Target, a predicted DNA modification methylase from Gammaproteobacteria (possibly one domain of it): MPPYADLEVYSNNPNDLSNMDYDNFKKAYFEIIKKSCDMLKDNRFACFVVGEVRDKKGNYYNFVGDTIQAFLEAGLSYYNEMILVNVCGTMPMRAATPFKGSRKIGKVHQNVLVFVKGNPKIAAEYCGDVDVYIPNEDN
Starting design, a 69-residue minibinder: DALERFIERLKKRGFEVYSIEIVVSKGDLEVVKVRVRDPKRDRDFVILLFFFDGKIISRLIIDSDDFKD

The two are predicted to dock like this:
């Protein structure tokens, strides 16, 4: 678990984008991701924390998928994924628990996306002294 | 106000924030670069906070040594 990926986002309202022109938002979002990735050195990992957003009908926009695509178009590679779950007891890891008994389970997760700019083996060498790197024993 | 609450959360976790700047703006989207020191681990890192309409929608976390200046 990366030590900094669990930093809270205070807004947990997934419908904040419900009244906007998502296509125009998406164009601007892709541009700012490209600019942000240009700030990263070659042969490095980047950890992006993002949650899904719903339209007015309550459907996901696929914001996580669009985020991944934006990083791919910025020239990065999708290296790992994780689900960060805020623990309210032992139930969050079992999100299949009936909604009546565990309404808090599954509501407090975030997607942790790990991208690499350039060579992941070289990027991993730079992580030897850095603890913000996503633990990747699942590779 | 969302930024202030995020910064307060960092401080409560023992992190030190020493720089905050807007680095990208496009329409209602802003990216705020926050430089943070983790004194417990003797490391610096950078958070790029993505804002839409004043709300944090996502964040990018990178080590300070991995960030171009």
């Amino acid at each position: 678990m990366p030590p900094y990926a669990d930093l809270e986002v205070y807004s947990n309202n997934p419908n904040d984008l419900s009244n906007m022109d998502y296509d125009n938002f998406k164009k601007a979002y892709f541009e700012i991701i490209k600019k942000s990735c240009d700030m990263l050195k070659d042969n490095r990992f980047a950890c992006f924390v993002v949650g899904e957003v719903r339209d007015k009908k309550g459907n996901y926009y696929n914001f996580v998928g669009d985020t991944i695509q934006a990083f791919l178009e910025a020239g990065l590679s999708y290296y790992n994924e994780m689900i960060l779950v805020n623990v309210c007891g032992t139930m969050p890891m079992r999100a299949a628990t009936p909604f009546k008994g565990s309404r808090k389970i599954g509501k407090v997760h975030q997607n942790v996306l790990v991208f690499v700019k350039g060579n992941p083996k070289i990027a991993a060498e730079y992580c030897g002294d850095v603890d913000v790197y996503i633990p990747n024993e699942d590779n | 106000d969302a930024l202030e609450r995020f910064i307060e959360r960092l401080k409560k976790r023992g992190f030190e924030v020493y720089s905050i700047e807007i680095v990208v703006s496009k329409g209602d989207l802003e990216v705020v670069k926050v430089r943070v020191r983790d004194p417990k681990r003797d490391r610096d890192f950078v958070i790029l906070l993505f804002f839409f309409d004043g709300k944090i929608i996502s964040r990018l976390i990178i080590d300070s040594d991995d960030f171009k200046d």

Structures and outcomes alike are computed: each outcome is a predicted change in binding, and none has been measured.

## Variant 1: Phe50Met and Leu60Ile

The incumbent is the best design so far, here the starting one. Its Phe50, on strand 3, sits against the target's Tyr29, Ile32, Ile33 and Phe48. Leu60, on strand 4, meets the target's Ala46, Phe48 and Phe71. What happens when both become other nonpolar residues?

Result: the variant comes out far behind in the prediction, so the incumbent stays. Met50 keeps only Tyr29 and Phe48, Ile60 keeps only Phe48, and the binder shifts on the target. The replacements probably fill these nonpolar sites less well, though the pair cannot be separated.

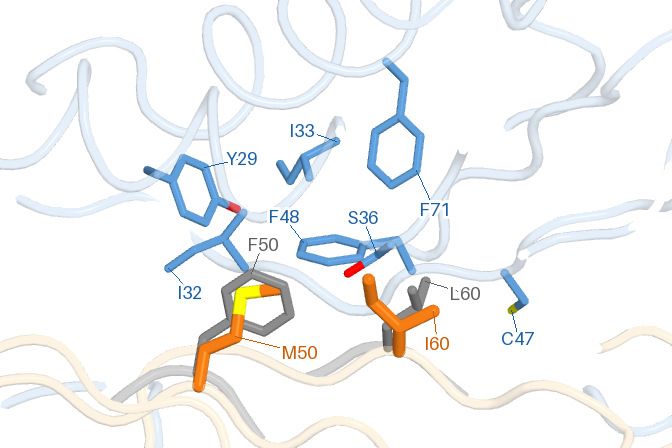
Close-up of Phe50Met and Leu60Ile, with the old side chains gray, the new ones orange and the target's residues blue, including Tyr29, Ile32, Phe48 and Phe71. In every panel, a dashed line is a polar contact in that particular model; some don't hold up in repeat predictions, and the text doesn't count them.

## Variant 2: Arg59Pro and Asp63Leu

Arg59, on strand 4, hydrogen-bonds to the target's Gln110 and to the backbone of its Leu7, and lies against Val9 and Val49. Asp63, near the end of the same strand, has no lasting contact. Can the binder give up the arginine if it gains a leucine?

Result: the two designs come out level in the prediction, and the incumbent stays. Pro59 loses both side-chain hydrogen bonds but still touches Val9 and Val49. Leu63 now reaches the target's Pro3, Tyr4 and Cys127, and this nonpolar contact may offset the loss.

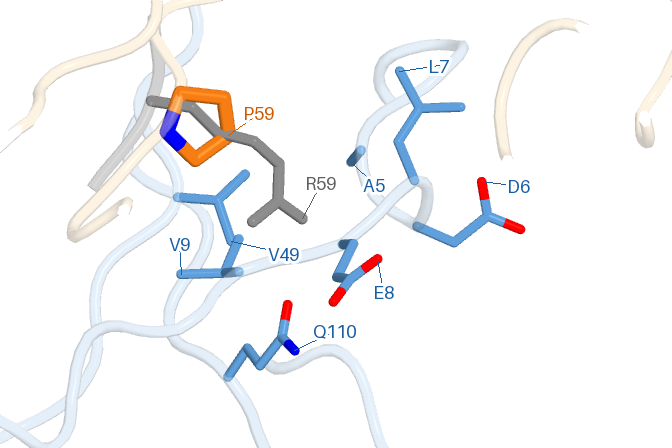
Close-up of Arg59Pro, with the target's Leu7, Val9, Val49 and Gln110 among the residues drawn.

## Variant 3: Ile56Trp and Ile61Tyr

Both positions are on strand 4. Ile56 touches the target's Val9; Ile61 touches its Tyr4 and pairs backbone to backbone with Cys47. Is there room for two large aromatics?

Result: this variant comes out behind in the prediction, and the incumbent stays. Trp56 meets Glu8 instead of Val9. Tyr61 keeps the backbone pairing and swaps Tyr4 for Val49. Elsewhere, the binder's Val23, Val24 and Leu29 each lose a contact. The added bulk may disturb the neighboring packing, but which swap matters more is unclear.

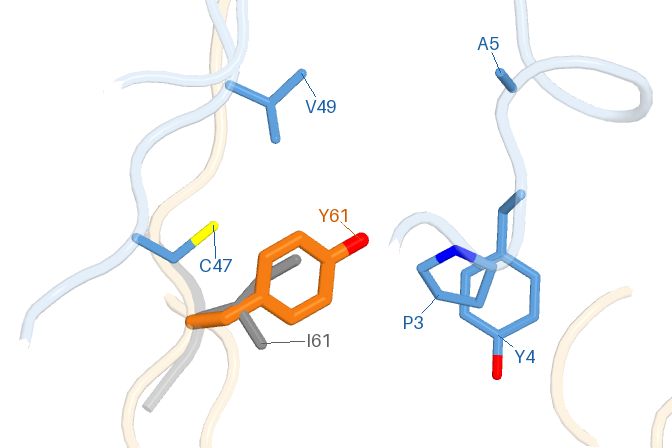
Close-up of Ile61Tyr, with the target's Tyr4, Cys47 and Val49 among the residues drawn.

## Variant 4: Leu60Ile and Asp65Glu

Leu60 is still against Ala46, Phe48 and Phe71. Asp65, in the loop after strand 4, uses its backbone to hydrogen-bond to the target's Lys41. How does Ile60 fare with this different partner?

Result: far behind in the prediction; the incumbent stays. Glu65 keeps the backbone hydrogen bond, while Ile60 keeps Phe48 and Phe71 but loses Ala46. The different shape of isoleucine may suit this nonpolar site poorly, although a share for Glu65 cannot be excluded.

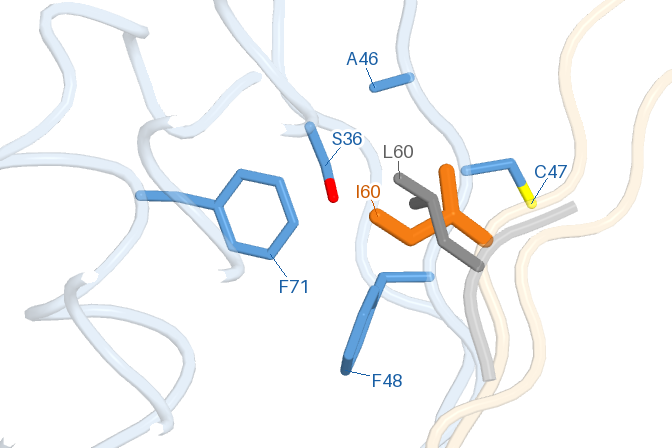
Close-up of Leu60Ile, with the target's Ala46, Phe48 and Phe71 among the residues drawn.

## Variant 5: Phe52Asp and Asp53Arg

Phe52, at the end of strand 3, rests against the target's Leu17, Met20 and Phe25. Its neighbor Asp53, in a loop, has no lasting contact. What if the aromatic gives way to a negative charge, and the negative charge to a positive one?

Result: the variant comes out ahead in the prediction and becomes the incumbent. The contacts do not explain why: Asp52 only grazes Leu17 and Phe25, Arg53 finds no steady partner, and Arg59 loses its hydrogen bond to Leu7. The one gain is Ile57 reaching the target's Tyr29.

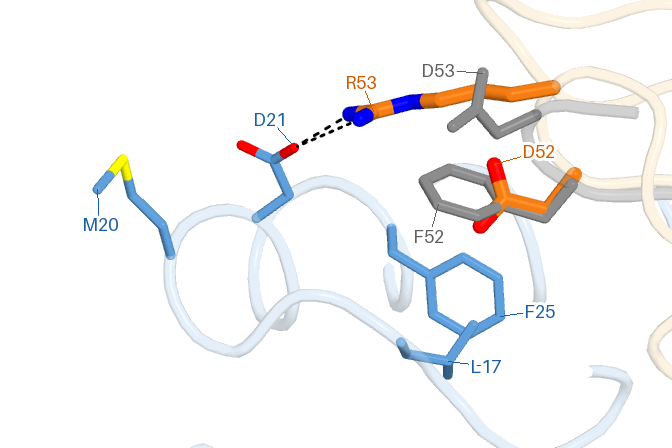
Close-up of Phe52Asp and Asp53Arg, with the target's Leu17, Met20, Asp21 and Phe25.

## Variant 6: Ile57Val and Asp66Asn

Ile57, on strand 4, lies against the target's Phe25 and Tyr29. Asp66, in the final loop, forms a salt bridge with the target's Arg44 and pairs backbone to backbone with Lys41. Does a slightly smaller side chain, along with a lost charge, matter?

Result: it comes out behind in the prediction, and the incumbent stays. Val57 loses both aromatic partners and only brushes Val50 and Phe63. Asn66 keeps the Lys41 pairing and still hydrogen-bonds to Arg44. The shorter valine may be the costlier swap, but the two were not tested apart.

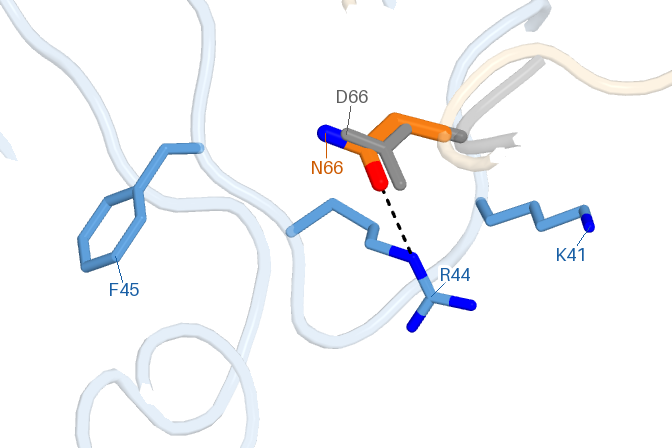
Close-up of Asp66Asn, with the target's Lys41, Arg44 and Phe45.

## Variant 7: Phe6Arg and Phe50Leu

Phe6, on helix 1, touches the target's Glu8. Phe50 now sits against Ile32, Ile33 and Phe48. Could a charge partner for Glu8 make up for a smaller residue at 50?

Result: far behind in the prediction, so the incumbent stays. Arg6 does form a salt bridge with Glu8. Leu50, however, loses Ile33 and Phe48, keeping Ile32 and gaining Tyr29. The likely problem is the lost aromatic bulk, which a salt bridge at the helix does not repay.

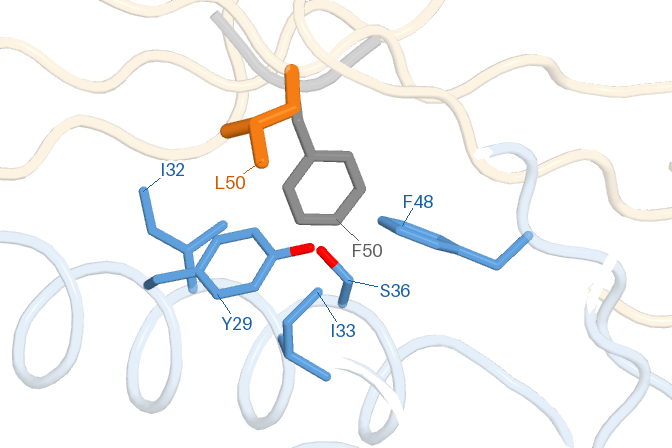
Close-up of Phe50Leu, with the target's Tyr29, Ile32, Ile33, Ser36 and Phe48.

## Variant 8: Ile56Leu and Asp66Glu

Ile56 has only light contact with the target's Glu8 and Asn13. Asp66 has its salt bridge with Arg44 and its backbone pairing with Lys41. Glutamate keeps the charge on a longer side chain: is that enough?

Result: the variant comes out behind in the prediction, and the incumbent stays. Glu66 has no lasting contact at all, and Leu56 merely grazes Ser11 and Asn12. Asp52 gains a hydrogen bond to the backbone of the target's Ser18, which evidently does not compensate. The longer side chain may not fit beside Arg44.

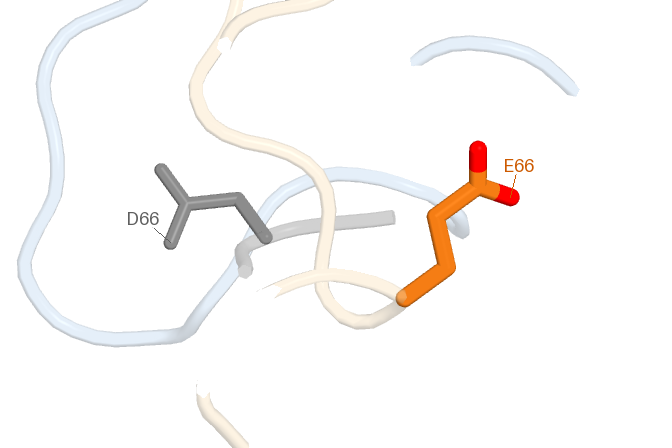
Close-up of Asp66Glu, with the old binder laid onto the new pose; no target residue is close enough to be drawn.

## Variant 9: Lys26Glu and Ser58Lys

Lys26, on strand 1, forms a salt bridge with the target's Glu31 and touches Ala28. Ser58, on strand 4, is tucked against Phe48 and Val50. What follows from reversing one charge and adding another?

Result: it falls far behind in the prediction, and the incumbent stays. Glu26 now lies near Glu31, a like charge, though it finds a salt bridge with the target's Lys35. Lys58 hydrogen-bonds to Asn12 and touches Phe63, and the whole binder shifts. Repulsion at Glu31 and a long charged chain in a small site are both plausible causes.

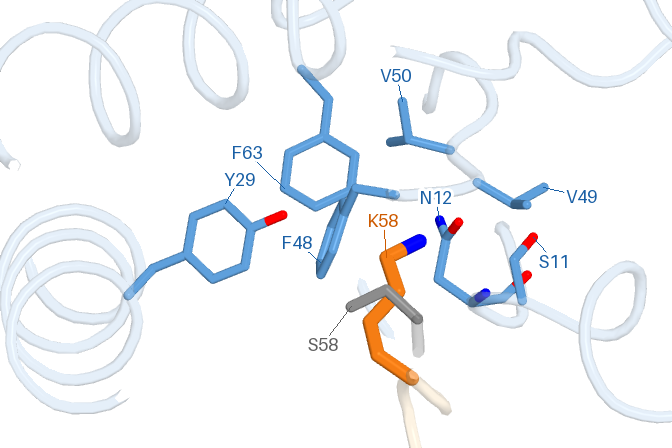
Close-up of Ser58Lys, with the target's Asn12, Phe48, Val50 and Phe63 among the residues drawn.

## Variant 10: Arg41Phe and Asp52Met

Arg41, in a loop, touches the target's Pro3. Asp52 still has only light contact with Leu17 and Phe25. Would a nonpolar residue at 52 do better beside those two?

Result: behind in the prediction; the incumbent stays. Met52 does settle against Phe25, but Phe41 loses Pro3, and the binder's Phe6, Arg13 and Phe15 each lose a contact. More contact at 52 is thus not enough, and the contacts do not say which swap costs more.

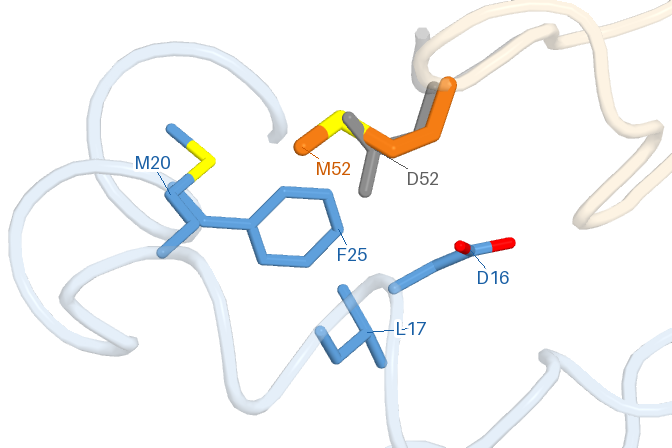
Close-up of Asp52Met, with the target's Asp16, Leu17, Met20 and Phe25.

## Variant 11: Arg9His and Phe50Leu

Arg9, on helix 1, forms a salt bridge with the target's Glu8 and touches Tyr10. Phe50 keeps its place against Ile32, Ile33 and Phe48. Does Leu50 fare differently beside a histidine?

Result: again far behind in the prediction, and the incumbent stays. His9 hydrogen-bonds to the backbone of Leu7 but gives up the salt bridge. Leu50 makes the same exchange as before, losing Ile33 and Phe48 for Tyr29. Its smaller, non-aromatic side chain is a likely reason, with His9 a possible contributor.

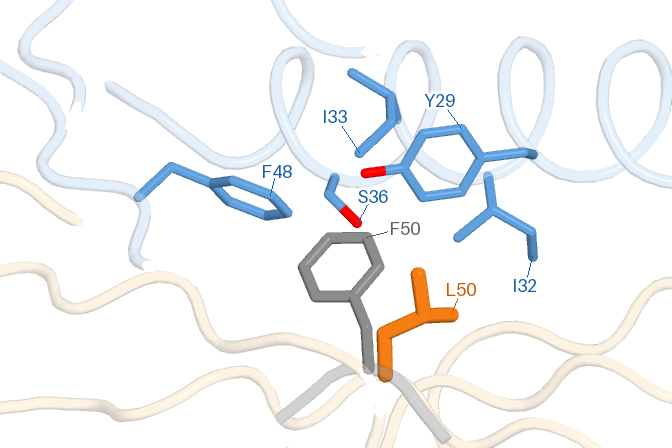
Close-up of Phe50Leu in this variant, with the target's Tyr29, Ile32, Ile33, Ser36 and Phe48.

## Variant 12: Phe45Tyr and Asp66Ser

Phe45, on strand 3, touches the target's Tyr4. Asp66 holds Arg44 by a salt bridge and Lys41 through its backbone. Can a small, uncharged residue serve at 66 while 45 gains a hydroxyl?

Result: the variant comes out ahead in the prediction and is the new incumbent. Ser66 keeps the Lys41 pairing and hydrogen-bonds to Arg44. Tyr45 loses Tyr4, and the shifted binder also sheds contacts from helix 1. The contacts show what is tolerated, not where the gain comes from.

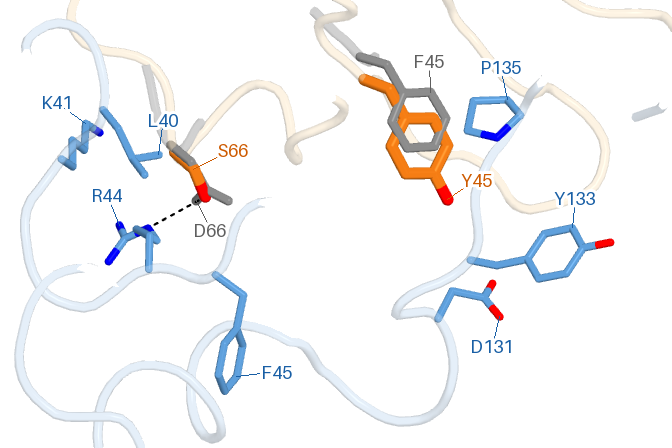
Close-up of Asp66Ser and Phe45Tyr, with the target's Lys41, Arg44, Asp131 and Tyr133 among the residues drawn.

## Variant 13: Tyr45Phe and Lys55Ser

Neither Tyr45 nor Lys55, at the start of strand 4, has a lasting contact in the incumbent. One swap restores the earlier phenylalanine; the other removes a positive charge. Is either residue missed?

Result: it comes out behind in the prediction, and the incumbent stays. Phe45 regains Tyr4 and Ser55 touches nothing, while Asp52 loses Phe25 and Ile57 loses Tyr29. Losing a positive charge near the target's Asp16 may hurt, but the effect of Phe45 cannot be split off.

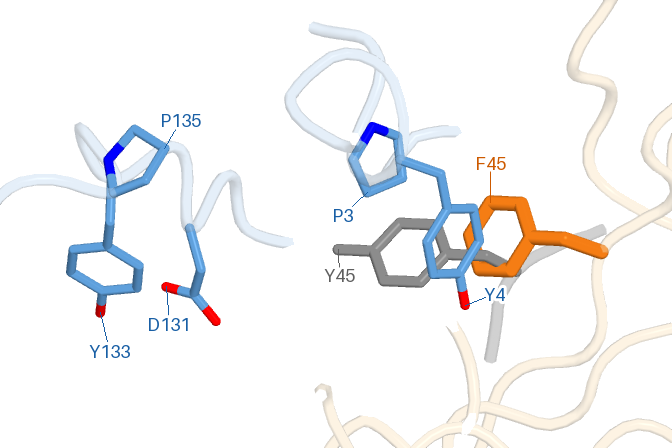
Close-up of Tyr45Phe, with the target's Pro3, Tyr4, Asp131, Tyr133 and Pro135.

## Variant 14: Asp52Ser and Leu60Gln

Asp52 now rests against Phe25, and Leu60 against Ala46, Phe48 and Phe71. What does a polar side chain do at 60, with the charge at 52 gone?

Result: far behind in the prediction; the incumbent stays. Gln60 hydrogen-bonds to the target's Ser36 but keeps only Phe48 of its nonpolar partners. Ser52 just grazes Asp16 and Leu17, and the binder shifts. A polar group in a nonpolar site is the likely fault, though Ser52 may add to it.

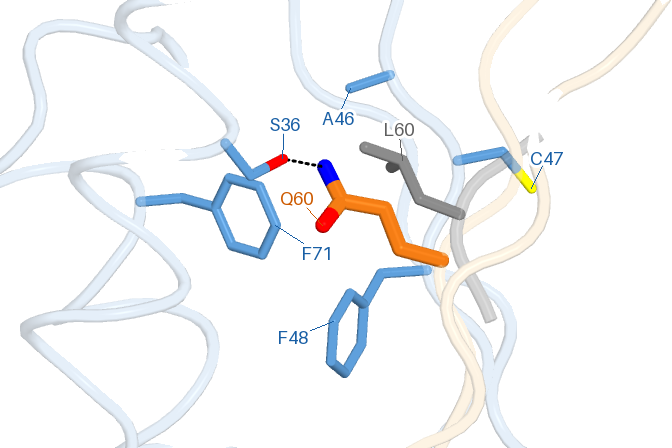
Close-up of Leu60Gln, with the target's Ser36, Ala46, Cys47, Phe48 and Phe71.

## Variant 15: Arg41Lys and Arg59Lys

Arg41 has no lasting contact here. Arg59 hydrogen-bonds to Gln110, touches Val49 and pairs with it through the backbone. Does lysine, with the same charge, stand in for arginine?

Result: there is next to no difference in the prediction, and the incumbent stays. Lys59 loses Gln110 but keeps both links to Val49, and Lys41 lightly touches Asp131. The preserved positive charge may be why so little changes.

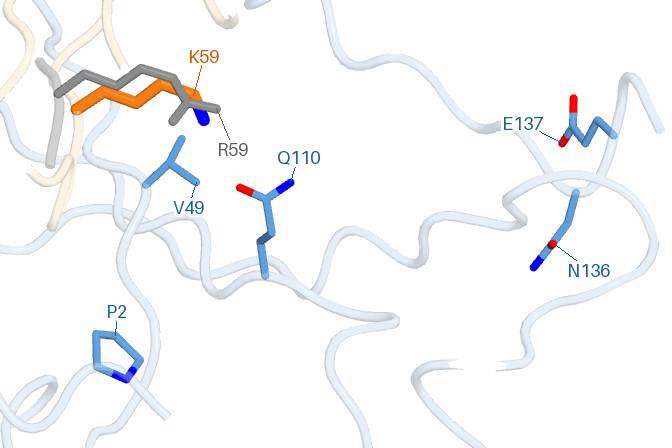
Close-up of Arg59Lys, with the target's Val49, Gln110 and Glu137 among the residues drawn.

## Variant 16: Phe15Tyr and Leu60Tyr

Phe15, in the loop after helix 1, has no lasting contact. Leu60 still holds Ala46, Phe48 and Phe71. Would an aromatic at 60 suit those aromatic neighbors?

Result: the variant comes out far behind in the prediction, and the incumbent stays. Tyr60 keeps all three partners and adds Ser36, and Tyr15 reaches Pro3. Yet the binder shifts, and Val23, Val24 and Lys26 lose Met39, Lys35 and Glu31. Tyrosine is probably too bulky at 60.

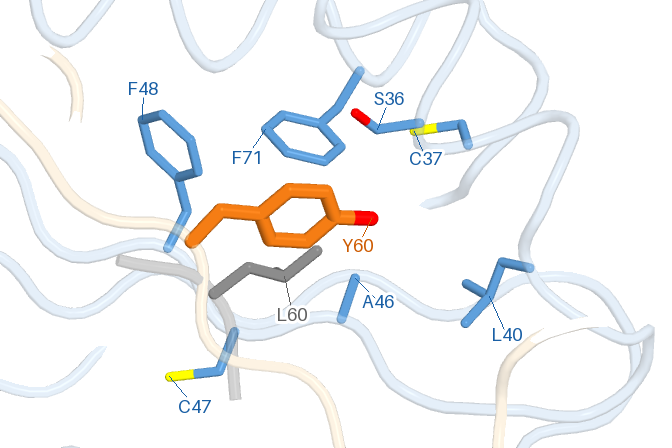
Close-up of Leu60Tyr, with the target's Ser36, Ala46, Phe48 and Phe71 among the residues drawn.

## Variant 17: Leu60Met and Phe67Tyr

Leu60 is unchanged in its contacts. Phe67, in the final loop, lies against the target's Met39. What if 60 takes a flexible nonpolar chain and 67 gains a hydroxyl?

Result: it comes out ahead in the prediction and becomes the incumbent. Met60 keeps Ala46, Phe48 and Phe71, Tyr67 keeps Met39, and Ser58 gains a hydrogen bond to Tyr29. Methionine probably fits because it is nonpolar and similar in size to leucine; Tyr67's share is unknown.

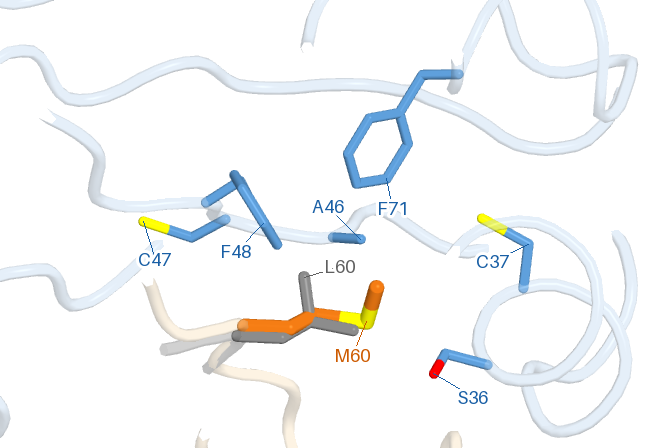
Close-up of Leu60Met, with the target's Ser36, Ala46, Phe48 and Phe71 among the residues drawn.

## Variant 18: Arg9Phe and Asp63Asn

Arg9 now only grazes the target's Val9, and Asp63 only its Cys127. Does an aromatic on the helix add anything?

Result: the prediction puts the two about level, and the incumbent stays. Phe9 gains contact with Leu7 and Tyr10, and Asn63 lightly touches Tyr126 and Cys127. The extra contact brings no visible benefit, perhaps because it lies at the edge of the interface.

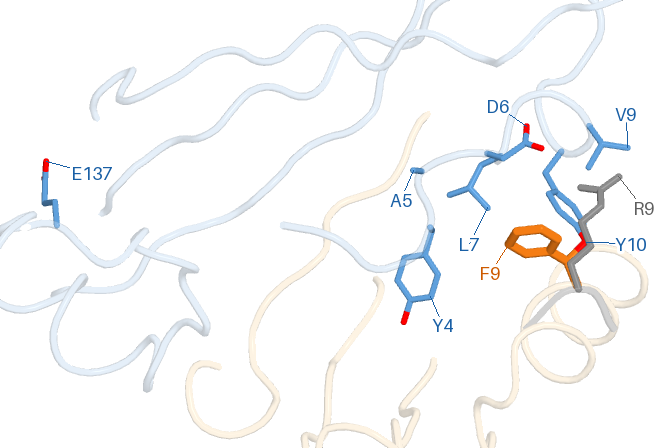
Close-up of Arg9Phe, with the target's Leu7, Val9 and Tyr10 among the residues drawn.

## Variant 19: Asp63Glu and Tyr67Phe

Asp63 still grazes Cys127, and Tyr67 rests against Met39. One swap lengthens an acid; the other removes the hydroxyl at 67. Does either matter?

Result: the variant comes out behind in the prediction, and the incumbent stays. Phe67 keeps Met39, Glu63 brushes Tyr126, and Lys55 even gains a salt bridge with Asp16. The contacts do not account for the loss; the missing hydroxyl is one possibility.

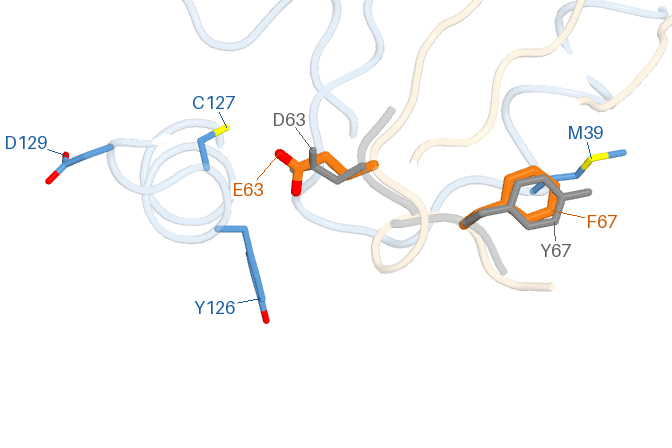
Close-up of Tyr67Phe and Asp63Glu, with the target's Met39, Tyr126, Cys127 and Asp129.

## The final design

The best design is the one from variant 17. It carries Phe45Tyr, Phe52Asp, Asp53Arg, Leu60Met, Asp66Ser and Phe67Tyr, and comes out far ahead of the start in the prediction.

Final design: DALERFIERLKKRGFEVYSIEIVVSKGDLEVVKVRVRDPKRDRDYVILLFFDRGKIISRMIIDSDSYKD

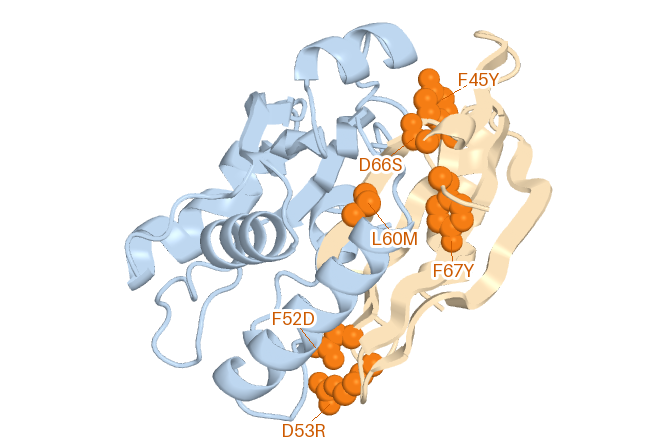
The whole final complex, with the target pale blue, the binder pale orange and the side chains that differ from the start as orange spheres.

## What this target wants from a binder

The predictions favor a nonpolar center. Position 50 appears to need phenylalanine against Ile32, Ile33 and Phe48; methionine and leucine both fall far behind, though always with a partner swap. Position 60 favors an unbranched-at-the-base, nonpolar chain such as methionine or leucine against Ala46, Phe48 and Phe71. Isoleucine, glutamine and tyrosine all fare badly there, again in pairs. Around them, Val23, Val24, Leu29, Val31 and Ile57 supply nonpolar contact with the target's helices.

At the rim, polarity and charge matter more. Lys26 suits Glu31, so a negative charge there is best avoided. Aspartate at 52, which in the final model hydrogen-bonds to the backbone of Ser18, is favored over phenylalanine, methionine and serine, with partner effects unresolved. Serine at 66 keeps its links to Lys41 and Arg44, whereas glutamate loses them; asparagine keeps them too, yet its variant falls behind alongside Ile57Val. Tyrosine at 45 and 67 is favored in both directions tested, without a clear explanation from contacts.

Position 59 looks forgiving, and so does position 9 when it takes phenylalanine. The predictions advise against bulk or polarity at 60, a long charged chain at 58, and counting contacts as if each were a gain.